# Editing a nanobody against a bacterial cyclic nucleotide-binding domain

An arginine, long and positively charged, projects from a helix of the target, a bacterial cyclic nucleotide-binding domain-containing protein. That helix and a nearby turn between strands form the site studied here.

Target: MADLKTREVKKDEILIHAGEADNDLYRVESGKFLAFHVTGSRIDPIKVCEPGKFLGTLRFFLDIKRVLYFVALEDSTVTIIPGDQMKEQFPPWLANIGKSLSAKILDNIKLITNVGVKRKGELMSPLSIEEQRHFFGLIKKD

Starting nanobody: EVQLVESGGGVVQPGGSLRLSCVASRIISSLDFTAWYRQTPGNQRDWLATILEDDDTFYADSVKGRFTVSRDNAKNTVYLQMNSLRPEDTALYYCRDEILGYWGQGTLVTVSS

A model of the two together, with the target as the first chain:
Amino acid sequence: MADLKTREVKKDEILIHAGEADNDLYRVESGKFLAFHVTGSRIDPIKVCEPGKFLGTLRFFLDIKRVLYFVALEDSTVTIIPGDQMKEQFPPWLANIGKSLSAKILDNIKLITNVGVKRKGELMSPLSIEEQRHFFGLIKKD
Amino acid sequence: EVQLVESGGGVVQPGGSLRLSCVASRIISSLDFTAWYRQTPGNQRDWLATILEDDDTFYADSVKGRFTVSRDNAKNTVYLQMNSLRPEDTALYYCRDEILGYWGQGTLVTVSS
Repeated sequence: MADLKTREVKKDEILIHAGEADNDLYRVESGKFLAFHVTGSRIDPIKVCEPGKFLGTLRFFLDIKRVLYFVALEDSTVTIIPGDQMKEQFPPWLANIGKSLSAKILDNIKLITNVGVKRKGELMSPLSIEEQRHFFGLIKKD
Repeated sequence: EVQLVESGGGVVQPGGSLRLSCVASRIISSLDFTAWYRQTPGNQRDWLATILEDDDTFYADSVKGRFTVSRDNAKNTVYLQMNSLRPEDTALYYCRDEILGYWGQGTLVTVSS
């Protein structure tokens, strides 16, 4: 088994861009990331990802283009998990669980972006004006 | 909750101009981060323009140079000035509060050839 590489991610660096077809997973080793969805100029925060969390699971399990952006909220490190190497090693029952959970997350993203419906424990508060401006600036400069 | 009301839609000939208005409910605060979108039947809403609290503006490439977003804080109103209108600009136009994610009901713009 080859050693997995780590990567430094600077504060405000976007690690995963929505719309892209790359399929690697990332495990947060230090720091933290914000997962957010974009509709036009609106930024919808989905969750903060702390050490131990995996980034990029929607693409990995559902085989769709990236849906979310992931930005480092502080200087962070991640382990790169090559998606091609890992997909074929999942038992089918575990892959089906991952797919089912990912589909539920995708449905929740749609609810957040379309109507602003809150579910207790699963929704972040809306971003402040300053935060919206900040993250919108990052994706436009990309 | 914030309620947004668009107005100013109508019928105009190609090459003409219209100004749309978006007014926020007086119960809730200003239109500090407001965007305009449009939608044709069977399609998702397309983003057009955004104005921030400091009057900084951003535009989709399809409307740069033709559309201008602006705000009148005294009237708690955001405008979309649409110039050099084309038949493909025919759509239902919406404003949205980008902080809270609430939409208005839309105002119809028809550019007849």

The arginine is R133; the target's turn and its flanks run from T39 to R42. Numbering is sequential along each chain, not by an antibody scheme. All structures and binding effects were computed, and only experiments could confirm them. Each mutant was made from and compared with the template, the best design so far, and its edits were discarded unless it became the new template.

1. The first mutant changed E to W at position 53 (CDR2) and E to N at position 98 (CDR3). E53 had formed a salt bridge with target R133, and E98 hydrogen bonds with target S41, R42 and Q132. Predicted affinity fell, and no reliable pose emerged. Removing acids beside target arginines may have been costly.

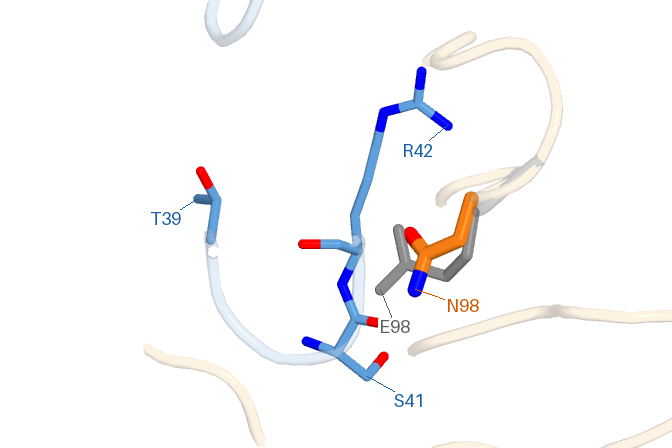
E to N at position 98, overlaid on the template pose near target T39, S41 and R42, with the old side chain gray, the new orange and target residues blue. Here and below, any dashes link polar atoms that lie close in one sampled model; the discussion ignores those that don't recur across predictions.

2. The edits were D to G at position 32 and F to L at position 33 (both CDR1), with D to F at position 54. The old residues had touched target I129, S41/Q132 and R133, respectively. Predicted affinity was lower, with the pose uncertain. Losing the D54 salt bridge or the ring at 33 could explain this.

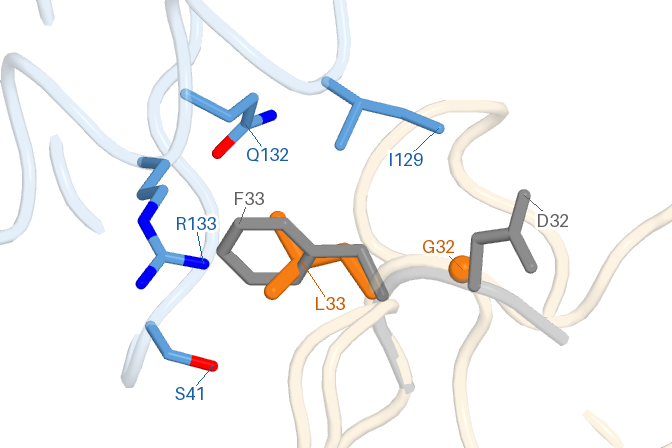
The edits at 32 and 33, overlaid near target S41, I129, Q132 and R133.

3. F to H at position 33 accompanied F to M at position 58, a CDR2 residue resting against target F136. Predicted affinity was essentially unchanged. H33 hydrogen-bonded to the target's S41 backbone and M58 still reached F136, but L52 and D54 lost hold of target R133. Gains and losses may have cancelled.

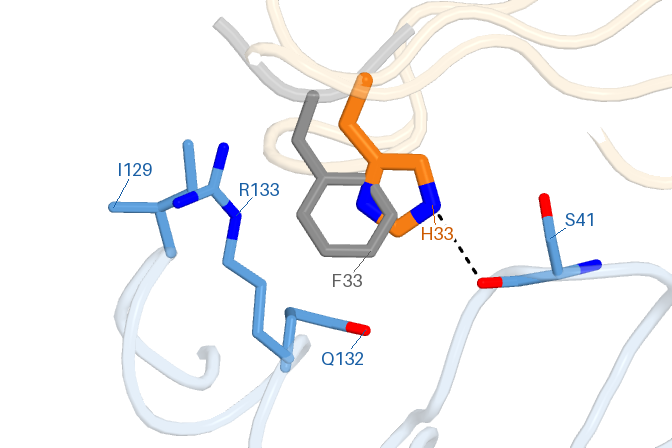
F to H at position 33, with target S41, I129, Q132 and R133.

4. L to F at position 52 was paired with R to G at position 96. L52 had leaned on target R133; R96, in CDR3, had hydrogen-bonded to the target's T39 backbone while lying near the like-charged R42. The pair was predicted to destabilize the complex. Without a dependable pose, neither edit could be singled out.

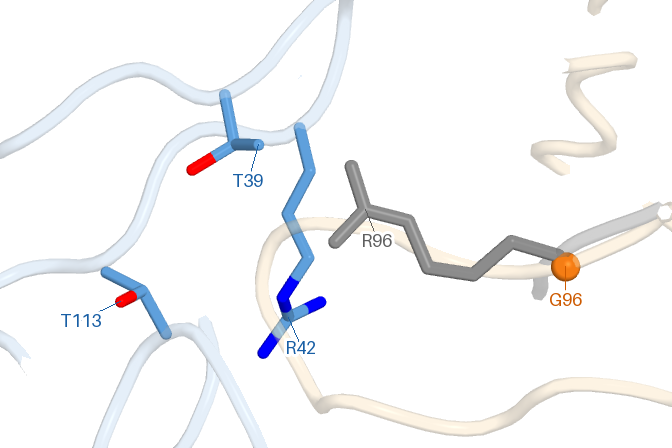
R to G at position 96, overlaid near target T39, R42 and T113.

5. This mutant combined F to Y at positions 33 and 58 with E to V at position 98, altering contacts with target S41, R42, Q132 and F136. Predicted affinity fell, and docking was unresolved. Valine's inability to hydrogen-bond through its side chain was one possible cause.

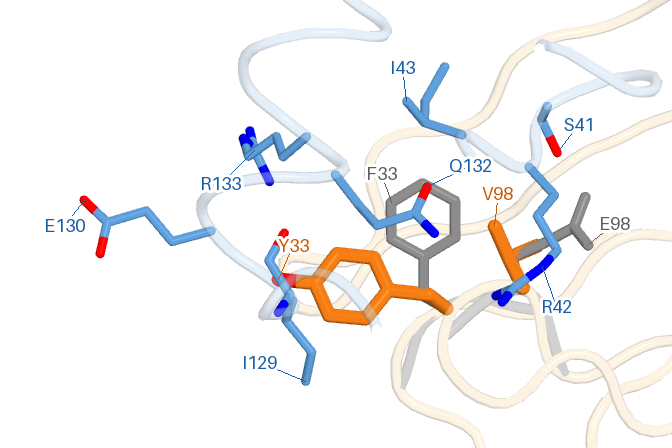
The edits at 33 and 98, overlaid near target S41, R42, Q132 and their neighbors.

6. F to D at position 33 and L to D at position 52 replaced hydrophobic residues that had lain against target S41, Q132 and R133. Predicted affinity was lower, and no convincing pose was found. Burying short, charged side chains there probably carried a desolvation cost.

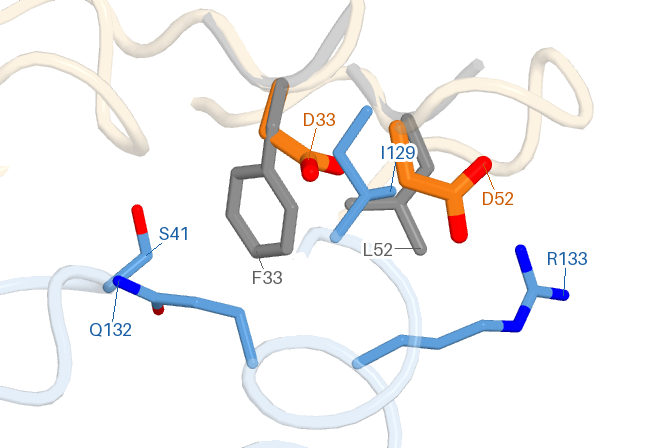
Aspartates at 33 and 52, overlaid near target S41, I129, Q132 and R133.

7. The edits D to M at position 32, E to W at position 53 and E to S at position 98 removed acids touching target I129, R133 and the turn, respectively. They were predicted to destabilize the complex, leaving its pose unclear. Weaker attraction to the target's arginines was again plausible.

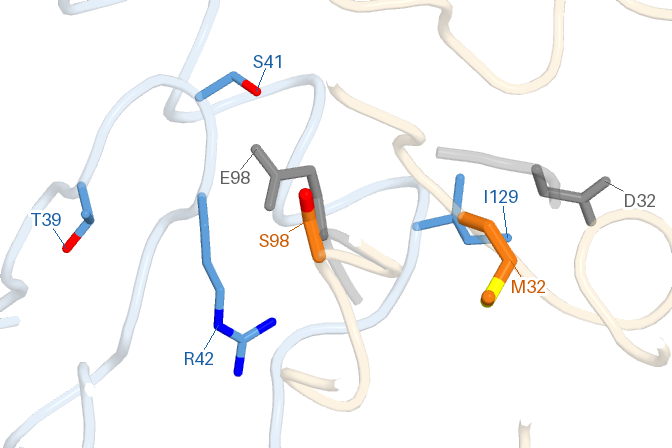
The edits at 32 and 98, overlaid near target T39, S41, R42 and I129.

8. F to I at position 58, opposite target F136, was combined with R to D at position 96 and E to D at position 98, both facing the turn. Predicted affinity fell, with no trustworthy pose. Extra negative charge near target R42 was apparently insufficient, perhaps because aspartate lacked reach.

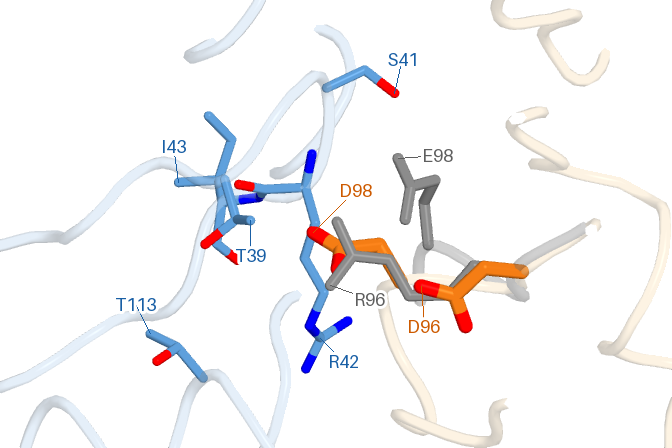
Aspartates at 96 and 98, overlaid near target T39, S41 and R42.

9. D to Y at position 56 altered a residue that only grazed target R133, while F to Q at position 58 removed the ring beside target F136. Predicted affinity was lower and the pose doubtful. Glutamine may have been too polar, or tyrosine too bulky.

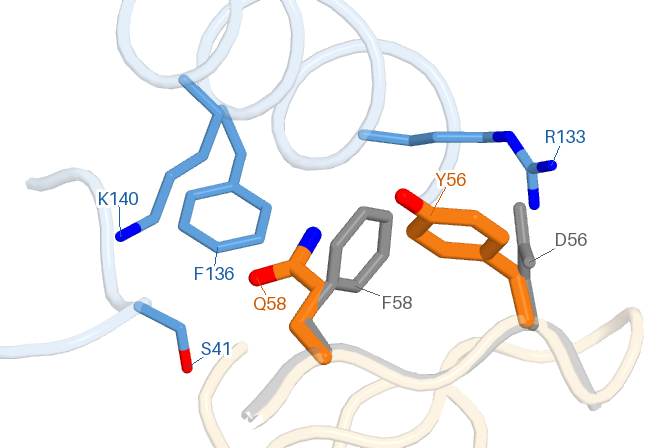
The edits at 56 and 58, overlaid near target R133, F136 and K140.

10. L to F at position 52 was joined by E to D at position 53; both old residues had contacted target R133. Predicted affinity rose, and this mutant became the template. F52 spanned target R133 and F136, while D53 kept the salt bridge and reached target I129. Framework W47 also met F136, although CDR3 lost contacts with target Q132. The pair probably fitted the helix more closely, and the result suggested that G96 had been mutant 4's liability.

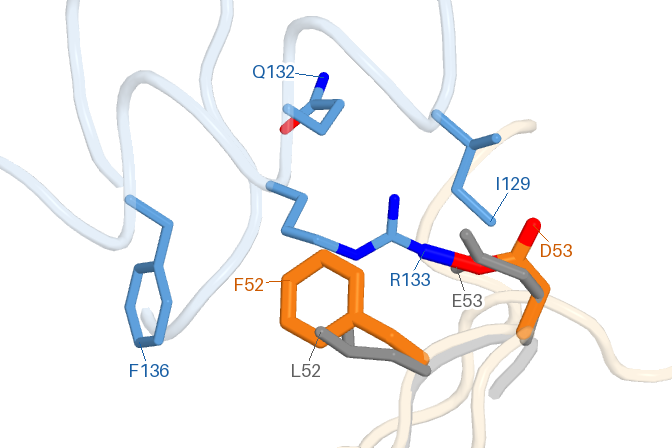
The edits at 52 and 53, with target I129, Q132, R133 and F136.

11. F to I at position 33, then touching target I129 and Q132, came with A to I at position 35, which only brushed target S41. Predicted affinity fell sharply, and no credible pose remained. The branched side chains may have crowded the turn.

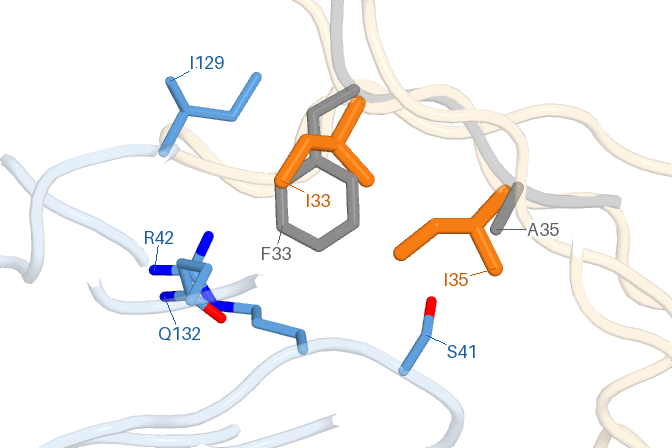
Isoleucines at 33 and 35, overlaid near target S41, R42, I129 and Q132.

12. A lone edit, D to V at position 56, replaced a CDR2 residue with no persistent target contact. Predicted affinity rose markedly, making this the template. V56 and D54 now nestled against target R133 and F58 reached target G137, though some hydrogen bonds to the turn disappeared. Valine may have suited the arginine's hydrocarbon stem or helped shape CDR2.

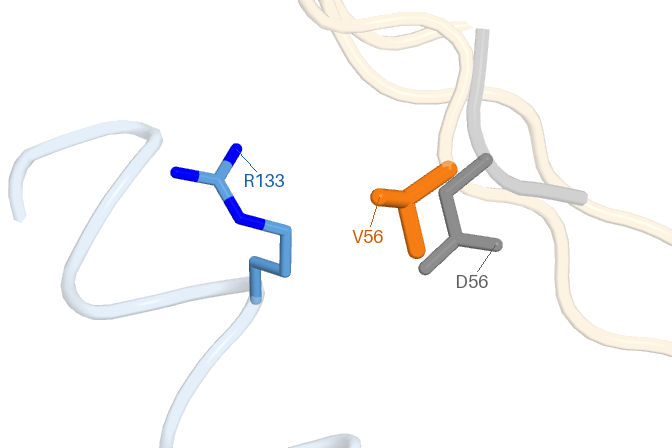
D to V at position 56, with target R133.

13. F to P at position 33 removed the ring lying against target Q132. This was predicted to destabilize the complex. P33 touched target I129 instead, and V56 left R133. Binder Y37 and R96 gained hydrogen bonds to the target backbone, which apparently could not replace the ring.

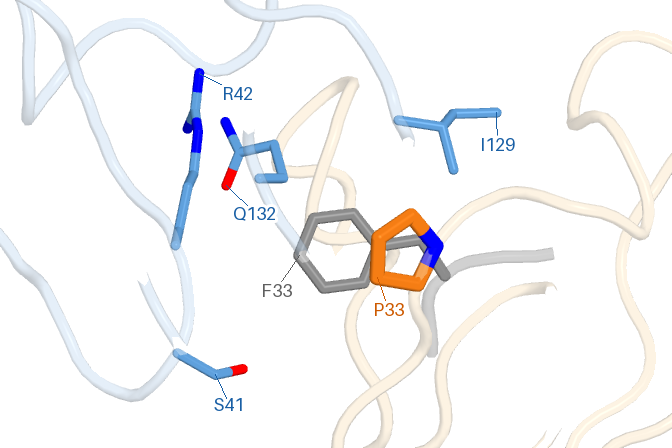
F to P at position 33, with target S41, R42, I129 and Q132.

14. F to P at position 33 was combined with D to E at position 53 and F to Y at position 58. D53 had contacted target I129 and R133, and F58 target F136, G137 and K140. Predicted affinity was much lower. E53 kept only the salt bridge and Y58 only F136, while P33 again traded Q132 for I129. Looser packing along the helix was a likely cause.

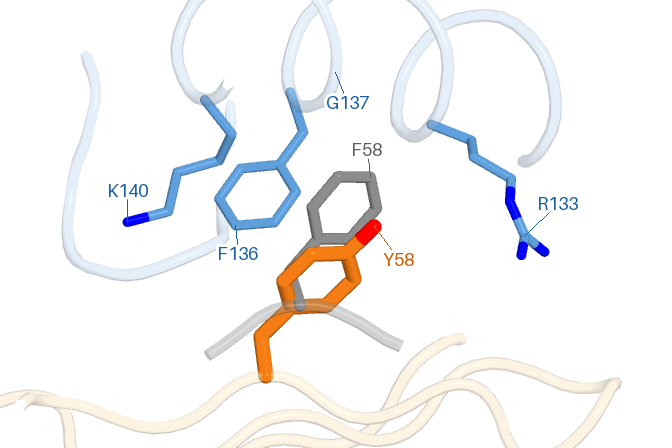
F to Y at position 58, with target R133, F136, G137 and K140.

15. F to Y at position 58 was next combined with R to K at position 96 and I to L at position 99. R96 by now only skimmed target T39 and R42; I99 touched target I129 and hydrogen-bonded to R42 through its backbone. Predicted affinity was higher, and the mutant became the template. Y58 and L99 preserved their predecessors' contacts, K96 made no lasting ones, and V56 lost R133. F33 gained contact with target S41, and E98 with R42. A snugger fit at the turn may have helped, but no edit was isolated.

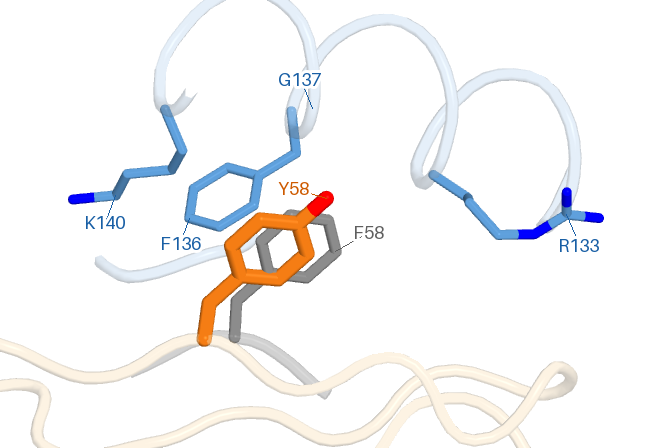
F to Y at position 58, with target R133, F136, G137 and K140.

16. F to K at position 33 replaced the ring between target S41 and Q132. Predicted affinity dropped steeply. K33 hydrogen-bonded to both, but E98 lost its backbone bond to target R42, and K96 lay near that like charge. Another cation probably suited this arginine-flanked site poorly.

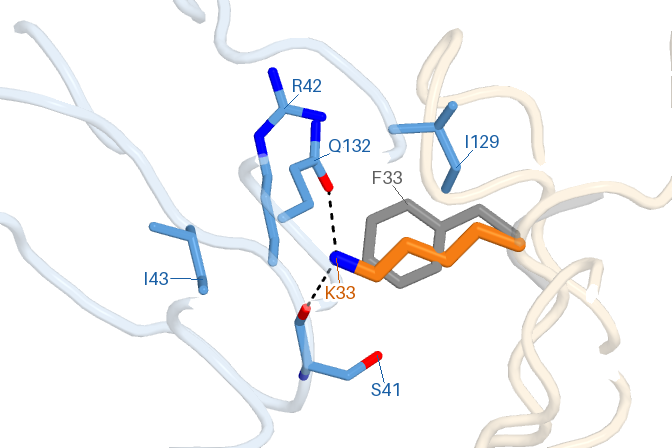
F to K at position 33, with target S41, R42, I129 and Q132.

17. D to S at position 32 changed a residue in only marginal contact with target I129. Predicted affinity held steady. Serine remained equally peripheral, suggesting that this acid contributed little.

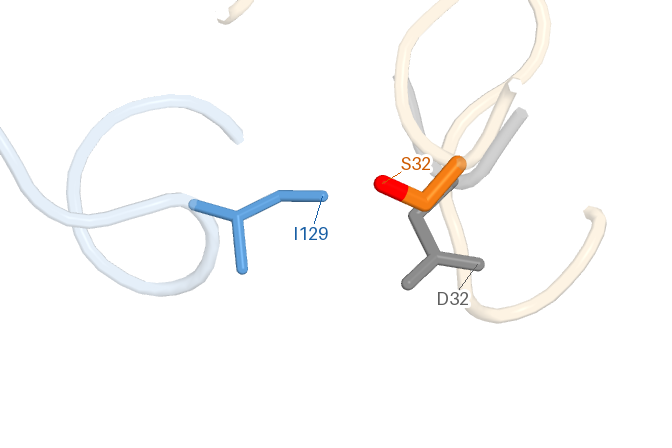
D to S at position 32, with target I129.

Mutant 15 was the best design, carrying F52, D53, V56, Y58, K96 and L99. Its predicted affinity was far higher than the starting nanobody's, although its modelled interface was only moderately certain.

Final nanobody: EVQLVESGGGVVQPGGSLRLSCVASRIISSLDFTAWYRQTPGNQRDWLATIFDDDVTYYADSVKGRFTVSRDNAKNTVYLQMNSLRPEDTALYYCKDELLGYWGQGTLVTVSS

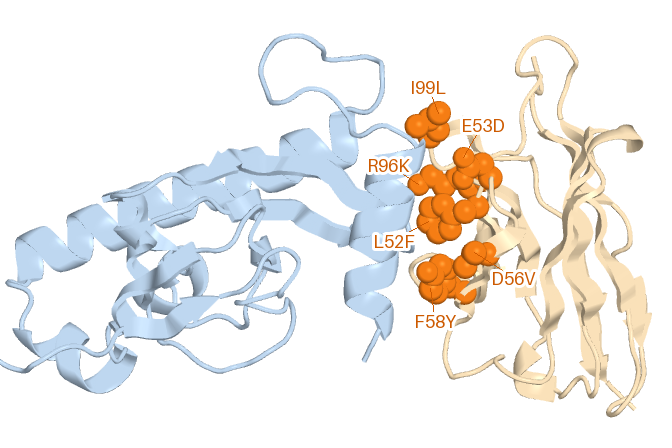
The final complex, with the target pale blue, the binder pale orange and side chains differing from the start as orange spheres.

Against the target's helix, the predictions favored aromatic residues at binder positions 47, 52 and 58 around F136, with acids at 53 and 54 pairing with R133. Valine at 56 gave the clearest single gain, although its direct contact did not persist. At the target's turn, the favored arrangement had binder F33 between S41 and Q132, Y37 against G40, T50 and E98 hydrogen-bonding to S41, and L99 linking R42 to I129.

The predictions disfavored proline or lysine at 33. Every mutant that replaced E98, or removed the acid at 53 or 54, also had lower predicted affinity, though each carried other edits. New hydrogen bonds did not ensure a gain, and the best design retained both its aromatic packing and its salt bridges.